# A nanobody on a helical target: substitutions at the interface

Target: PucR family transcriptional regulator, from Streptomyces (possibly one domain of it): MTDASTDPRVGALLELTQGLLTRYTELASSVAGQLPGPVRAELVDHVQTVAQEARDRYAEIAAMPYQSAADRIEDYARQPGIDDAQRRILRGAVRVARGEQL

Starting binder, a nanobody, numbered sequentially along the chain: EVQLLESGGGLVQPGGSLRLSCAASGRTFGLFSMGWFRQAPGKGREFVATINWNGDITYYGDSVKGRFTISRDNSKNTAYLQMNSLRAEDTAVYYCAADVLYFADPELWGLYAYWGQGTQVTVSS

Structure prediction before any mutation:
């Protein structure tokens, strides 16, 4: 599994998603005690469904293959037909993609 | 799949303290809200405390507020329940629970997807 915790964009999206789920749960909580039993049971089932969907999406994201720009450039550099001058340029691009000083 | 393992239970005198730990497996612990629940002999499960994924929000049951503190250390994949000023009424099996959603409301708190096996806390003279 790619380590999604090291990508700041993934971290920000997870924080946004968690914030939205918290707001959703707060809304469900604010009304749950006021609902008639059968309607409250439907709300609880809906919350359970949302929770299951969130768990499934997080598991899918955690299982996604992640190939960084650096990894893609390295793969390209391994292809037949890349000469030494081209490979040197590509290695420089890998260093930039990884945030290294040239 | 998340697995939860409670520890730290035991026998303690009234007025004493214990700290429970809930160790979670899996790389996604930092995404989960965590809760503590308890079940005394012959009673239903009772909400004790909950903490959201980043620790910003905590909630306590009325019977434990001011005496118990929930916390988490995401670097150790562990949630904690510090129990102070223990009373005989705190005697129960304590369960850790987790989900991606934060559940503190009595109508919803049973929806936690992952549960530990429980640890016994006995408060007796």
């Amino acid at each position: 599994m790619t380590d999604a915790s090291t990508d700041p964009r993934v971290g920000a999206l997870l924080e946004l998603t968690q914030g939205l789920l918290t707001r959703y749960t707060e809304l469900a909580s604010s009304v749950a005690g006021q609902l008639p039993g059968p309607v409250r049971a439907e709300l609880v089932d809906h919350v359970q469904t949302v929770a299951q969907e969130a768990r499934d999406r997080y598991a899918e994201i955690a299982a996604m293959p992640y190939q960084s720009a650096a990894d893609r450039i390295e793969d390209y550099a391994r292809q037949p037909g890349i000469d030494d001058a081209q490979r040197r340029i590509l290695r420089g691009a890998v260093r930039v993609a990884r945030g290294e000083q040239l | 799949e998340v697995q939860l393992l409670e520890s730290g239970g035991g026998l303690v005198q009234p007025g004493g303290s214990l700290r429970l730990s809930c160790a979670a497996s899996g790389r996604t612990f930092g995404l989960f809200s965590m809760g503590w629940f308890r079940q005394a002999p012959g009673k239903g499960r009772e909400f004790v405390a909950t903490i959201n994924w980043n620790g910003d929000i905590t909630y306590y049951g009325d019977s434990v507020k001011g005496r118990f503190t929930i916390s988490r250390d995401n670097s150790k994949n562990t949630a904690y329940l510090q129990m102070n000023s223990l009373r005989a009424e705190d005697t129960a099996v304590y369960y850790c629970a987790a989900d991606v959603l934060y559940f503190a409301d009595p109508e919803l708190w049973g929806l936690y997807a992952y549960w530990g096996q429980g640890t016994q806390v006995t408060v007796s003279s």

Structures and binding effects alike are computed here; none of them has been measured.

## CDR3 and CDR1 around R55, Y58 and S29

Q: Tell me plainly whether V100→R/Y102→F helps or harms the binder's predicted binding.

A: Harms, and by a large predicted margin. In the working design, which is still the starting binder, V100 sits in CDR3 against the target's A54, R55 and Y58, while Y102 only grazes the target's T25. With both substitutions, the computation finds no dependable placement for the binder, so there are no new contacts to compare. A likely reason is charge: R100 would bring a second positive group close to the target's R55. The starting binder stays the working design.

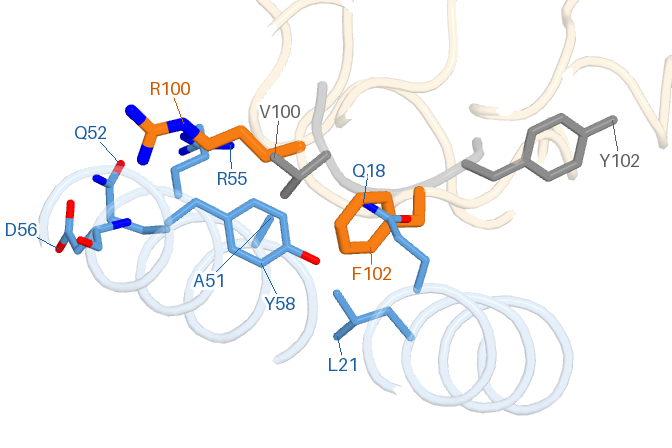
V100→R and Y102→F laid onto the earlier design's pose, with old side chains gray, new ones orange and target residues, including Q18, R55 and Y58, blue. These views use one predicted model apiece and draw its polar contacts as dashes; the discussion ignores those that don't recur across predictions.

Q: When comparing with the working design, could you kindly tell me if the D99→L/D105→T version has improved predicted binding to the target?

A: No, predicted binding has declined, and heavily. D99, in CDR3, packs against the target's R55 and forms a salt bridge with it. D105, further along the loop, rests on the target's S29. The variant has no trustworthy modelled position on the target. Leucine carries no charge, so losing the partner for R55 probably matters, though D105→T changes at the same time and may contribute. Neither substitution is kept.

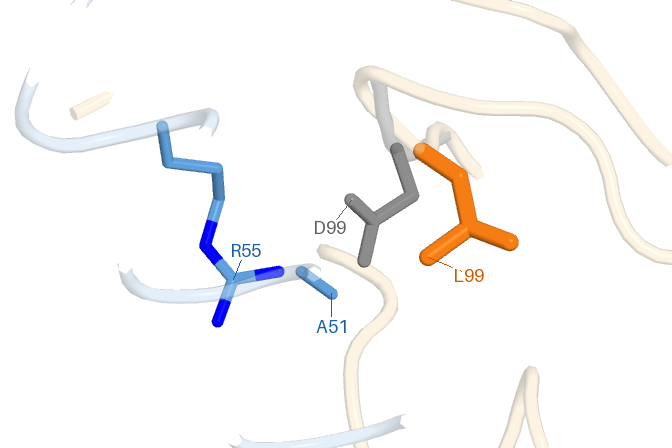
D99→L laid onto the earlier design's pose, with the target's A51 and R55.

Q: Is the L31→F/L108→P variant predicted to bind the target more strongly?

A: No, it appears to bind much more weakly. L31, in CDR1, packs on the target's L14 and Y58, and its backbone hydrogen-bonds to Q18. L108, in CDR3, packs on S29. Once both change, the modelled complex is too uncertain to read contacts from. Proline restricts the backbone, which may disturb the loop around position 108, but the pair doesn't show which substitution does the damage. The working design is unchanged.

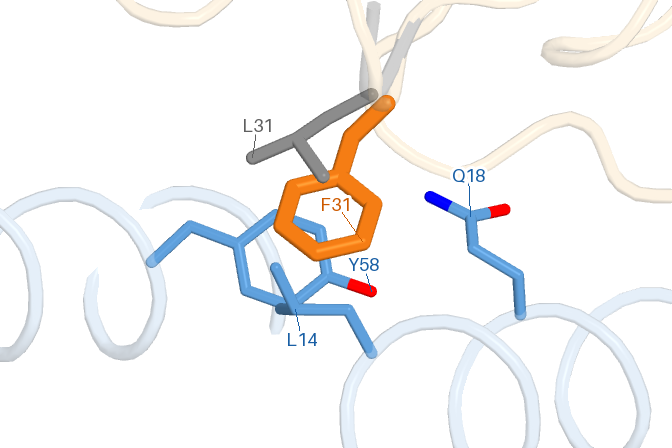
L31→F laid onto the earlier design's pose, with the target's L14, Q18 and Y58.

## The hydrophobic side chains at 101 and 108

Q: In a hypothetical where the working design acquires L101→F/L108→F, which direction would predicted binding move?

A: Upward, most likely, by a plain margin. L101 starts on the target's L21 and A51; F101 reaches L14, T17, Q18, L21, A54 and R55. L108 starts on S29 alone; F108 covers T25, A28, S29, V44 and V47. The binder also shifts on the target. Y102 gains a backbone hydrogen bond to Q18, while L31 loses its own to the same residue. W53, in CDR2, swaps contact with Q18 for G11, V100 leaves A54, and the binder's D56 comes near the like-charged E15 of the target. The larger aromatic side chains probably help by covering more of the surface, though their separate shares are unknown. Both substitutions are carried forward.

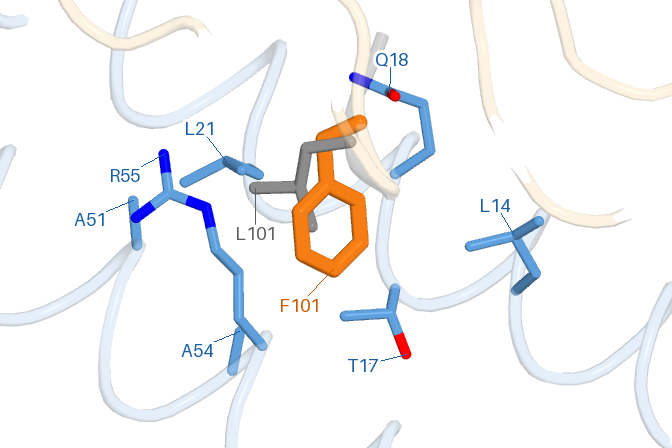
L101→F, with the old binder laid onto the new pose, beside target residues including L14, Q18, L21, A54 and R55.

Q: Does F101→L/Y102→F help or harm the binder's predicted binding?

A: Harms, plainly though not drastically. L101 now touches the target's L21, T25 and A51, giving up L14, T17, Q18, A54 and R55. At 102, the backbone hydrogen bond moves from Q18 to T25, and the packing on Q18 goes. The binder shifts again: W53 trades G11 and L14 for Q18, V100 gains R55 and a backbone hydrogen bond to Q18, and the binder's D56 moves away from E15. The smaller reach of leucine is a plausible cause, but Y102→F isn't tested alone. F101 and Y102 stay.

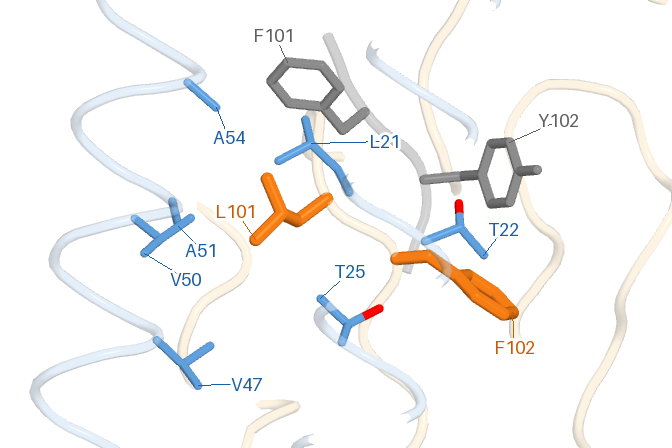
F101→L and Y102→F, with target residues including L21, T22, T25 and A51.

Q: If the T28→V/F108→T version is set beside the working design, has predicted binding improved?

A: No, predicted binding has declined, by a plain margin. T28, in CDR1, has no lasting contact with the target before or after the change. F108 has much more to lose: it packs on the target's T25, A28, S29, V44 and V47, and T108 keeps only T25. Threonine is smaller and more polar than phenylalanine, so it probably fills this largely hydrophobic patch poorly. The working design keeps T28 and F108.

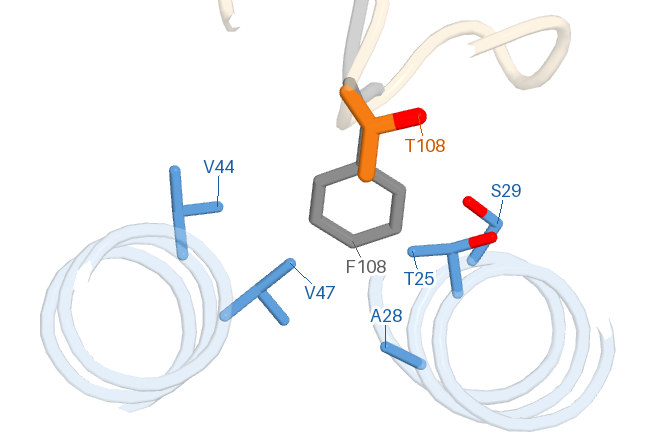
F108→T, with the target's T25, A28, S29, V44 and V47.

## From 99 to 113, along CDR3

Q: Is the F108→L/L111→N variant predicted to bind the target more strongly?

A: No, it appears to bind far more weakly. F108 is the broad contact just described. L111 packs on the target's Q48, and its backbone hydrogen-bonds to R55. The variant yields no reliable arrangement, so the fate of these contacts is unknown. Leucine at 108 is smaller than phenylalanine and asparagine at 111 is polar, so both could weaken hydrophobic packing; the result can't divide the blame. Both substitutions are dropped.

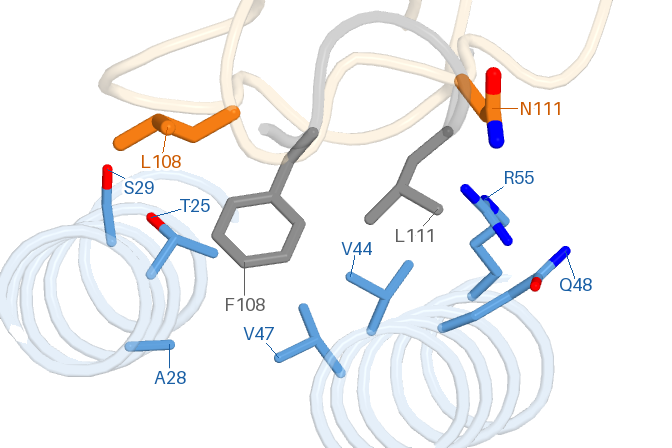
F108→L and L111→N laid onto the earlier design's pose, with target residues including V44, V47, Q48 and R55.

Q: Suppose the working design acquires D99→N/F101→M. Which direction would predicted binding move?

A: Downward, most likely, and a long way. D99 holds the target's R55 through a salt bridge, and F101 packs across L14, T17, Q18, L21, A54 and R55. After the change, the modelling gives no binding position worth trusting. Asparagine is close to aspartate in size but has no charge, so the lost salt bridge is a reasonable suspect. Methionine also replaces an aromatic ring, however, and the two effects remain tangled. D99 and F101 are retained.

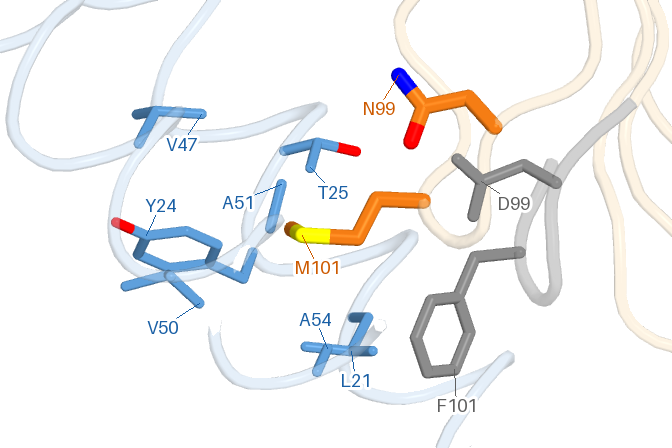
F101→M and D99→N, with target residues including L21, T25, A51 and A54.

Q: Tell me plainly: does V100→A/A113→V help or harm predicted binding?

A: Harms, by a large predicted margin. V100 packs on the target's Y58, and A113 lies at the edge of R55 with very little contact. The variant can't be placed with confidence. Alanine offers less hydrophobic surface to Y58 than valine does, which may contribute. Still, these modest starting contacts don't explain so large a drop, and the role of A113→V is unresolved. The working design remains as it was.

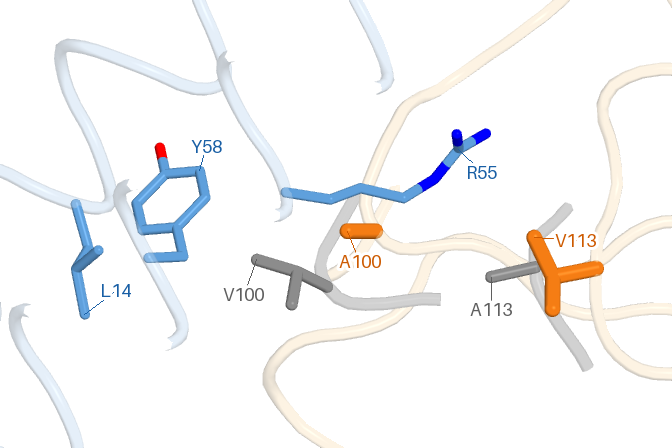
V100→A and A113→V, with the target's L14, R55 and Y58.

Q: When comparing with the working design, could you kindly tell me if F103→Y/L111→P brings improved predicted binding?

A: No, predicted binding has declined sharply. F103 packs on the target's A51; L111 packs on Q48 and makes its backbone hydrogen bond to R55. The computed complex is too unsure to show what replaces them. Proline has no backbone N–H and restricts the chain, so it may upset the loop near 111. Tyrosine's added hydroxyl at 103 could matter too. Neither substitution goes forward.

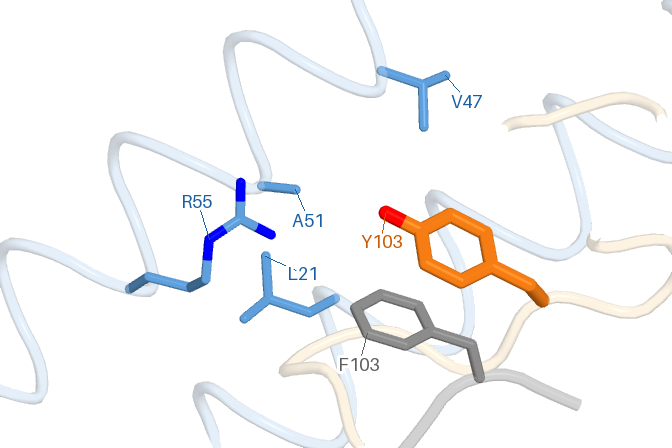
F103→Y, with the target's L21, V47, A51 and R55.

Q: Is the T28→V/L111→Y variant predicted to be the stronger binder?

A: No, it appears to be much the weaker one. T28 has no lasting target contact, whereas L111 packs on the target's Q48 and hydrogen-bonds to R55 through its backbone. The new complex isn't predicted firmly enough for its contacts to be read. Tyrosine is bulkier and more polar than leucine, which may not suit this spot; that is an inference, since T28→V comes along with it. L111 and T28 stay.

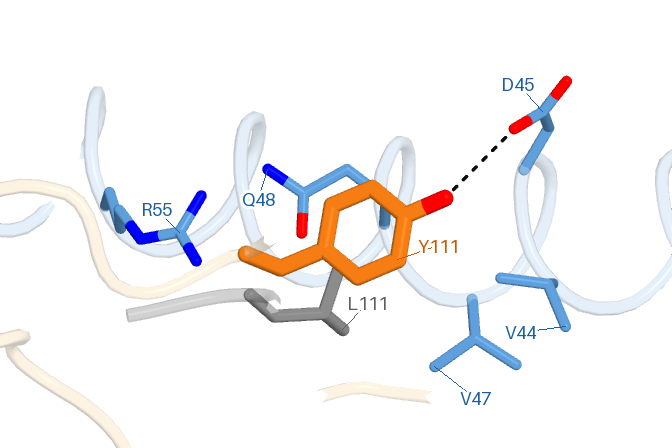
L111→Y, with target residues including V44, V47, Q48 and R55.

## The 102–105 stretch and CDR1

Q: In a hypothetical where the working design acquires Y102→F/D105→G, where would predicted binding go?

A: Upward, most likely, by a plain margin. Y102 packs on the target's Q18 and hydrogen-bonds to it through its backbone; F102's backbone bonds to T22 instead. D105 packs on S29, and G105 hardly meets it. The binder shifts, and F29 in CDR1 gains the target's S5, V10 and L14. In exchange, L31 leaves Y58 and W53 leaves G11 and L14. The new hydrophobic contacts of F29 may explain the gain, but neither substitution can be credited alone. Y102→F also appears in an earlier, weaker pair, so its effect may depend on its surroundings. Both changes join F101 and F108 in the working design.

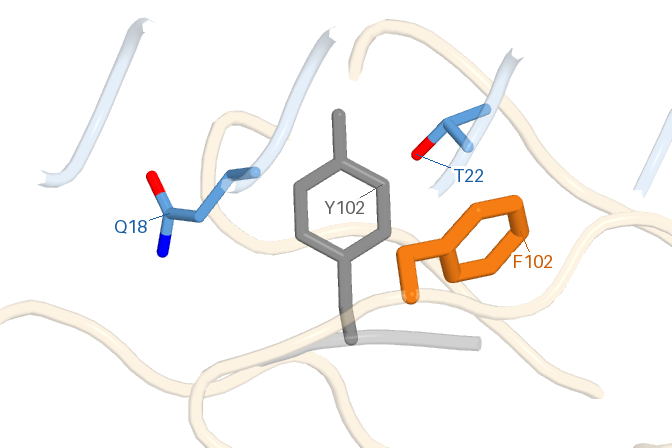
Y102→F, with the target's Q18 and T22.

## R55 and the patch from T25 to V47

Q: Does D99→L/F108→Y help or harm the binder's predicted binding?

A: Harms, and severely. D99 still forms its salt bridge with the target's R55. F108 now packs on T25, A28, S29, L43, V44 and V47. With both changed, no convincing placement emerges. Leucine can't supply the negative charge that pairs with R55, a likely part of the problem. The hydroxyl that tyrosine adds at 108 is a second possible cause, and this pair can't separate them. The working design keeps D99 and F108.

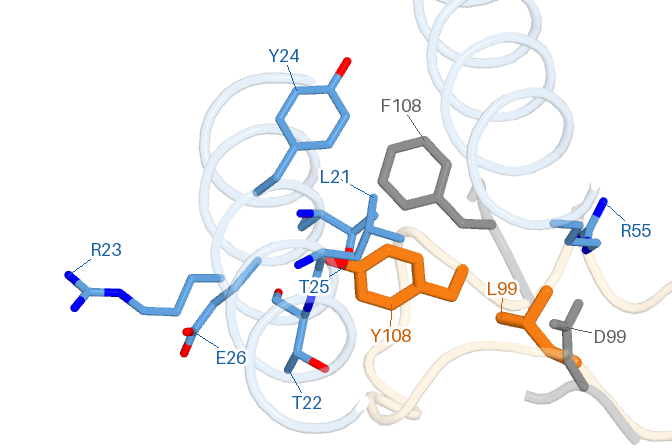
F108→Y and D99→L laid onto the earlier design's pose, with target residues including L21, T25, E26 and R55.

Q: Has predicted binding improved in the F108→Y/L111→P version, compared with the working design?

A: No, predicted binding has declined by a large margin. F108 has the same broad contacts as before, and L111 packs on the target's V44, V47 and Q48 while its backbone bonds to R55. The variant's position on the target is left unsettled. Proline at 111 can't donate a backbone hydrogen bond and stiffens the loop, so it may be harmful, but tyrosine at 108 is present too. Both are set aside.

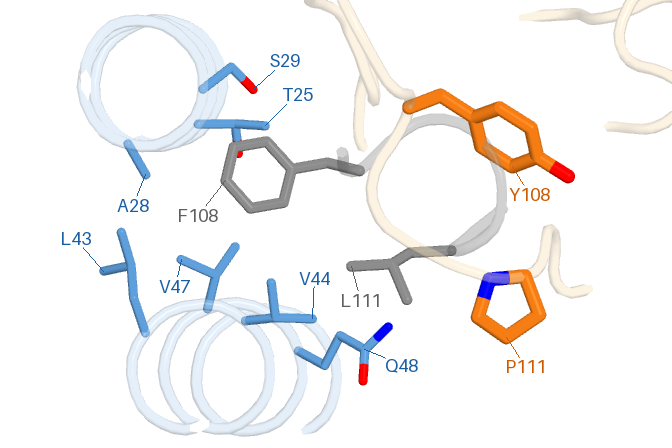
F108→Y and L111→P, with target residues including T25, L43, V44, V47 and Q48.

## Both ends of the CDR3 contact

Q: Is the F101→L/A113→S variant predicted to bind the target more strongly?

A: No, it appears to bind far more weakly. This time the contacts can be compared. F101 packs on the target's T17, Q18, L21, A54, R55 and Y58; L101 keeps L21 and A54, adds A51 and loses the rest. A113's packing on R55 becomes a hydrogen bond from S113. Elsewhere, F29 leaves V10, V100 exchanges L14 for Y58, L111 leaves V44, and W53 gains E15. Leucine's smaller surface probably costs contact, with the part played by A113→S unclear. F101 and A113 remain.

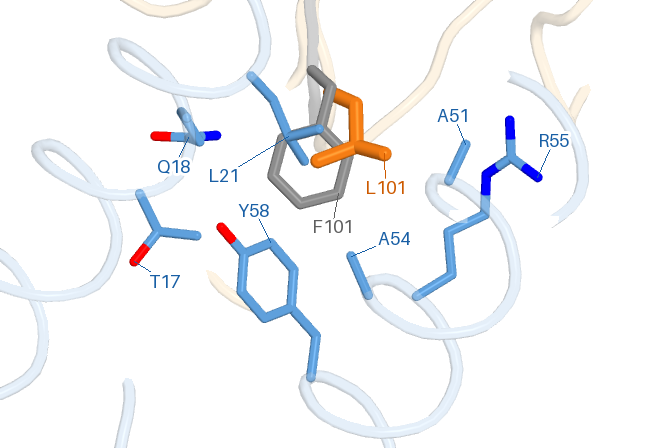
F101→L, with target residues including T17, Q18, L21, A54, R55 and Y58.

Q: If the working design acquires F101→L/F108→Y, which direction would predicted binding move?

A: Downward, most likely, and by a lot. L101 again gives up the target's T17, Q18, R55 and Y58. Y108 holds A28, S29 and V47 but loses T25, L43 and V44. F102 drops its backbone hydrogen bond to T22, F103 leaves T25, and V100 moves from L14 to Y58. A new backbone hydrogen bond from L31 to Q18 doesn't make up for this in the prediction. Reduced hydrophobic contact at both positions is the likeliest reading. Neither change is adopted.

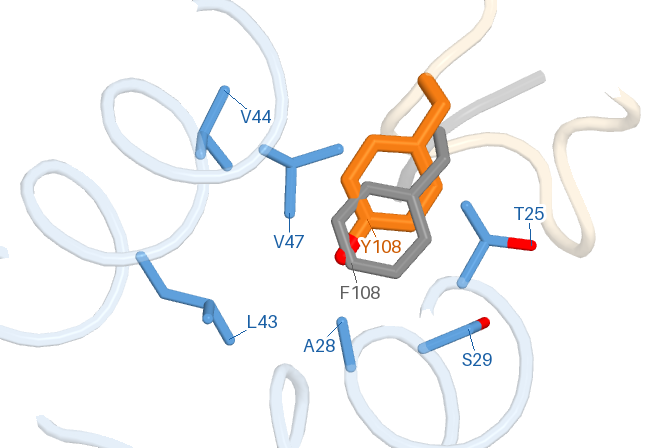
F108→Y, with the target's T25, A28, S29, L43, V44 and V47.

Q: Tell me plainly whether F102→Y/L111→F helps or harms predicted binding.

A: Harms, by a large predicted margin. F102's backbone hydrogen bond to the target's T22 is replaced by packing from Y102 on the same residue. F111 keeps everything L111 had: V44, V47, Q48 and the backbone bond to R55. E107 no longer packs on S29, and F108 leaves L43. These losses look small beside the size of the decline, so the contacts don't fully explain it. F102 and L111 stay in the working design.

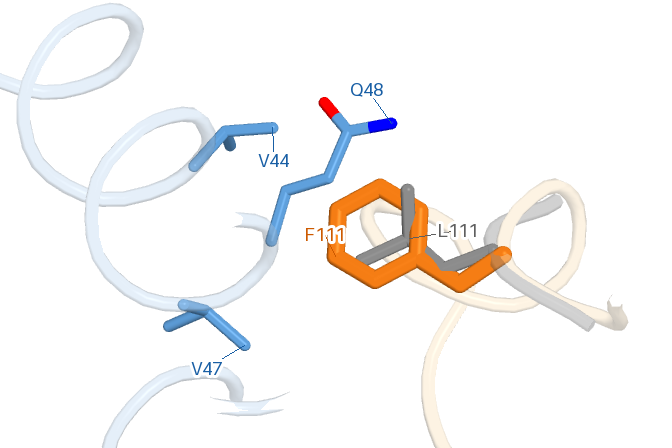
L111→F, with the target's V44, V47 and Q48.

Q: When comparing with the working design, could you kindly tell me if A104→L/F108→Y improves predicted binding?

A: No, predicted binding has declined heavily. A104 packs on the target's E26 and hydrogen-bonds to T25 through its backbone; L104 keeps E26 but loses the bond. Y108 loses T25 and L43. F29 also leaves S5, V10 and L14, while L31 gains L14, W53 gains E15 and V100 gains Y58. The larger side chain at 104 may unsettle the loop, though F108→Y shares the result. Both substitutions are rejected.

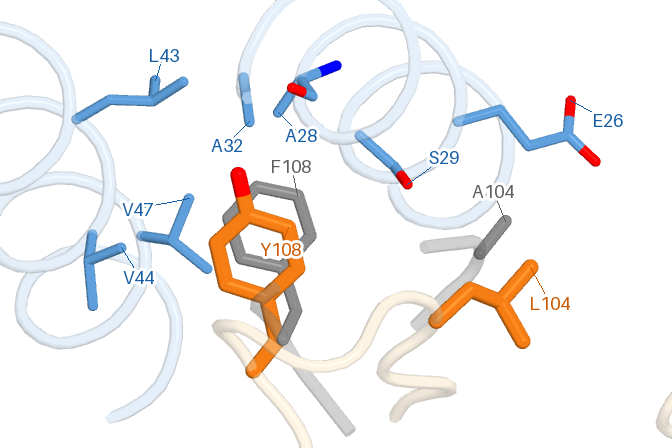
F108→Y and A104→L, with target residues including E26, S29, L43, V44 and V47.

## The whole interface

The overall best is the working design carrying L101→F, L108→F, Y102→F and D105→G. It is predicted to bind far better than the starting binder, with moderate confidence in the modelled interface.

Final binder: EVQLLESGGGLVQPGGSLRLSCAASGRTFGLFSMGWFRQAPGKGREFVATINWNGDITYYGDSVKGRFTISRDNSKNTAYLQMNSLRAEDTAVYYCAADVFFFAGPEFWGLYAYWGQGTQVTVSS

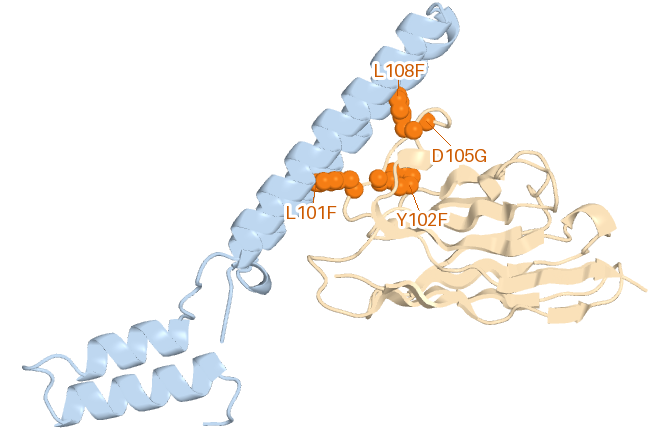
The whole final complex, with the target pale blue, the binder pale orange and the side chains that differ from the start as orange spheres.

## What this target wants from a binder

The predictions favor large aromatic side chains at two binder positions. F101 spans the target's T17, Q18, L21, A54, R55 and Y58, and every variant that replaces it with leucine or methionine is predicted to be weaker. F108 covers T25, A28, S29, L43, V44 and V47; threonine, leucine and tyrosine all appear there in weaker variants. Each came with a partner, so the cost of any one is uncertain.

They also favor a negative charge at 99, facing the target's R55. Leucine and asparagine both accompany large predicted losses. At 100, keep a small hydrophobic residue such as valine; arginine risks like charge near R55, and alanine also does poorly in its pair.

Leucine is the safest choice at 111, beside V44, V47 and Q48: asparagine, proline, tyrosine and phenylalanine all sit in much weaker variants. Proline at 108 or 111 is best avoided. At 102, phenylalanine is favored in the final setting, but it also appears in weaker pairs, so context matters. Glycine at 105 is supported only alongside it. F29 adds a useful hydrophobic contact on S5, V10 and L14, though it was never substituted itself.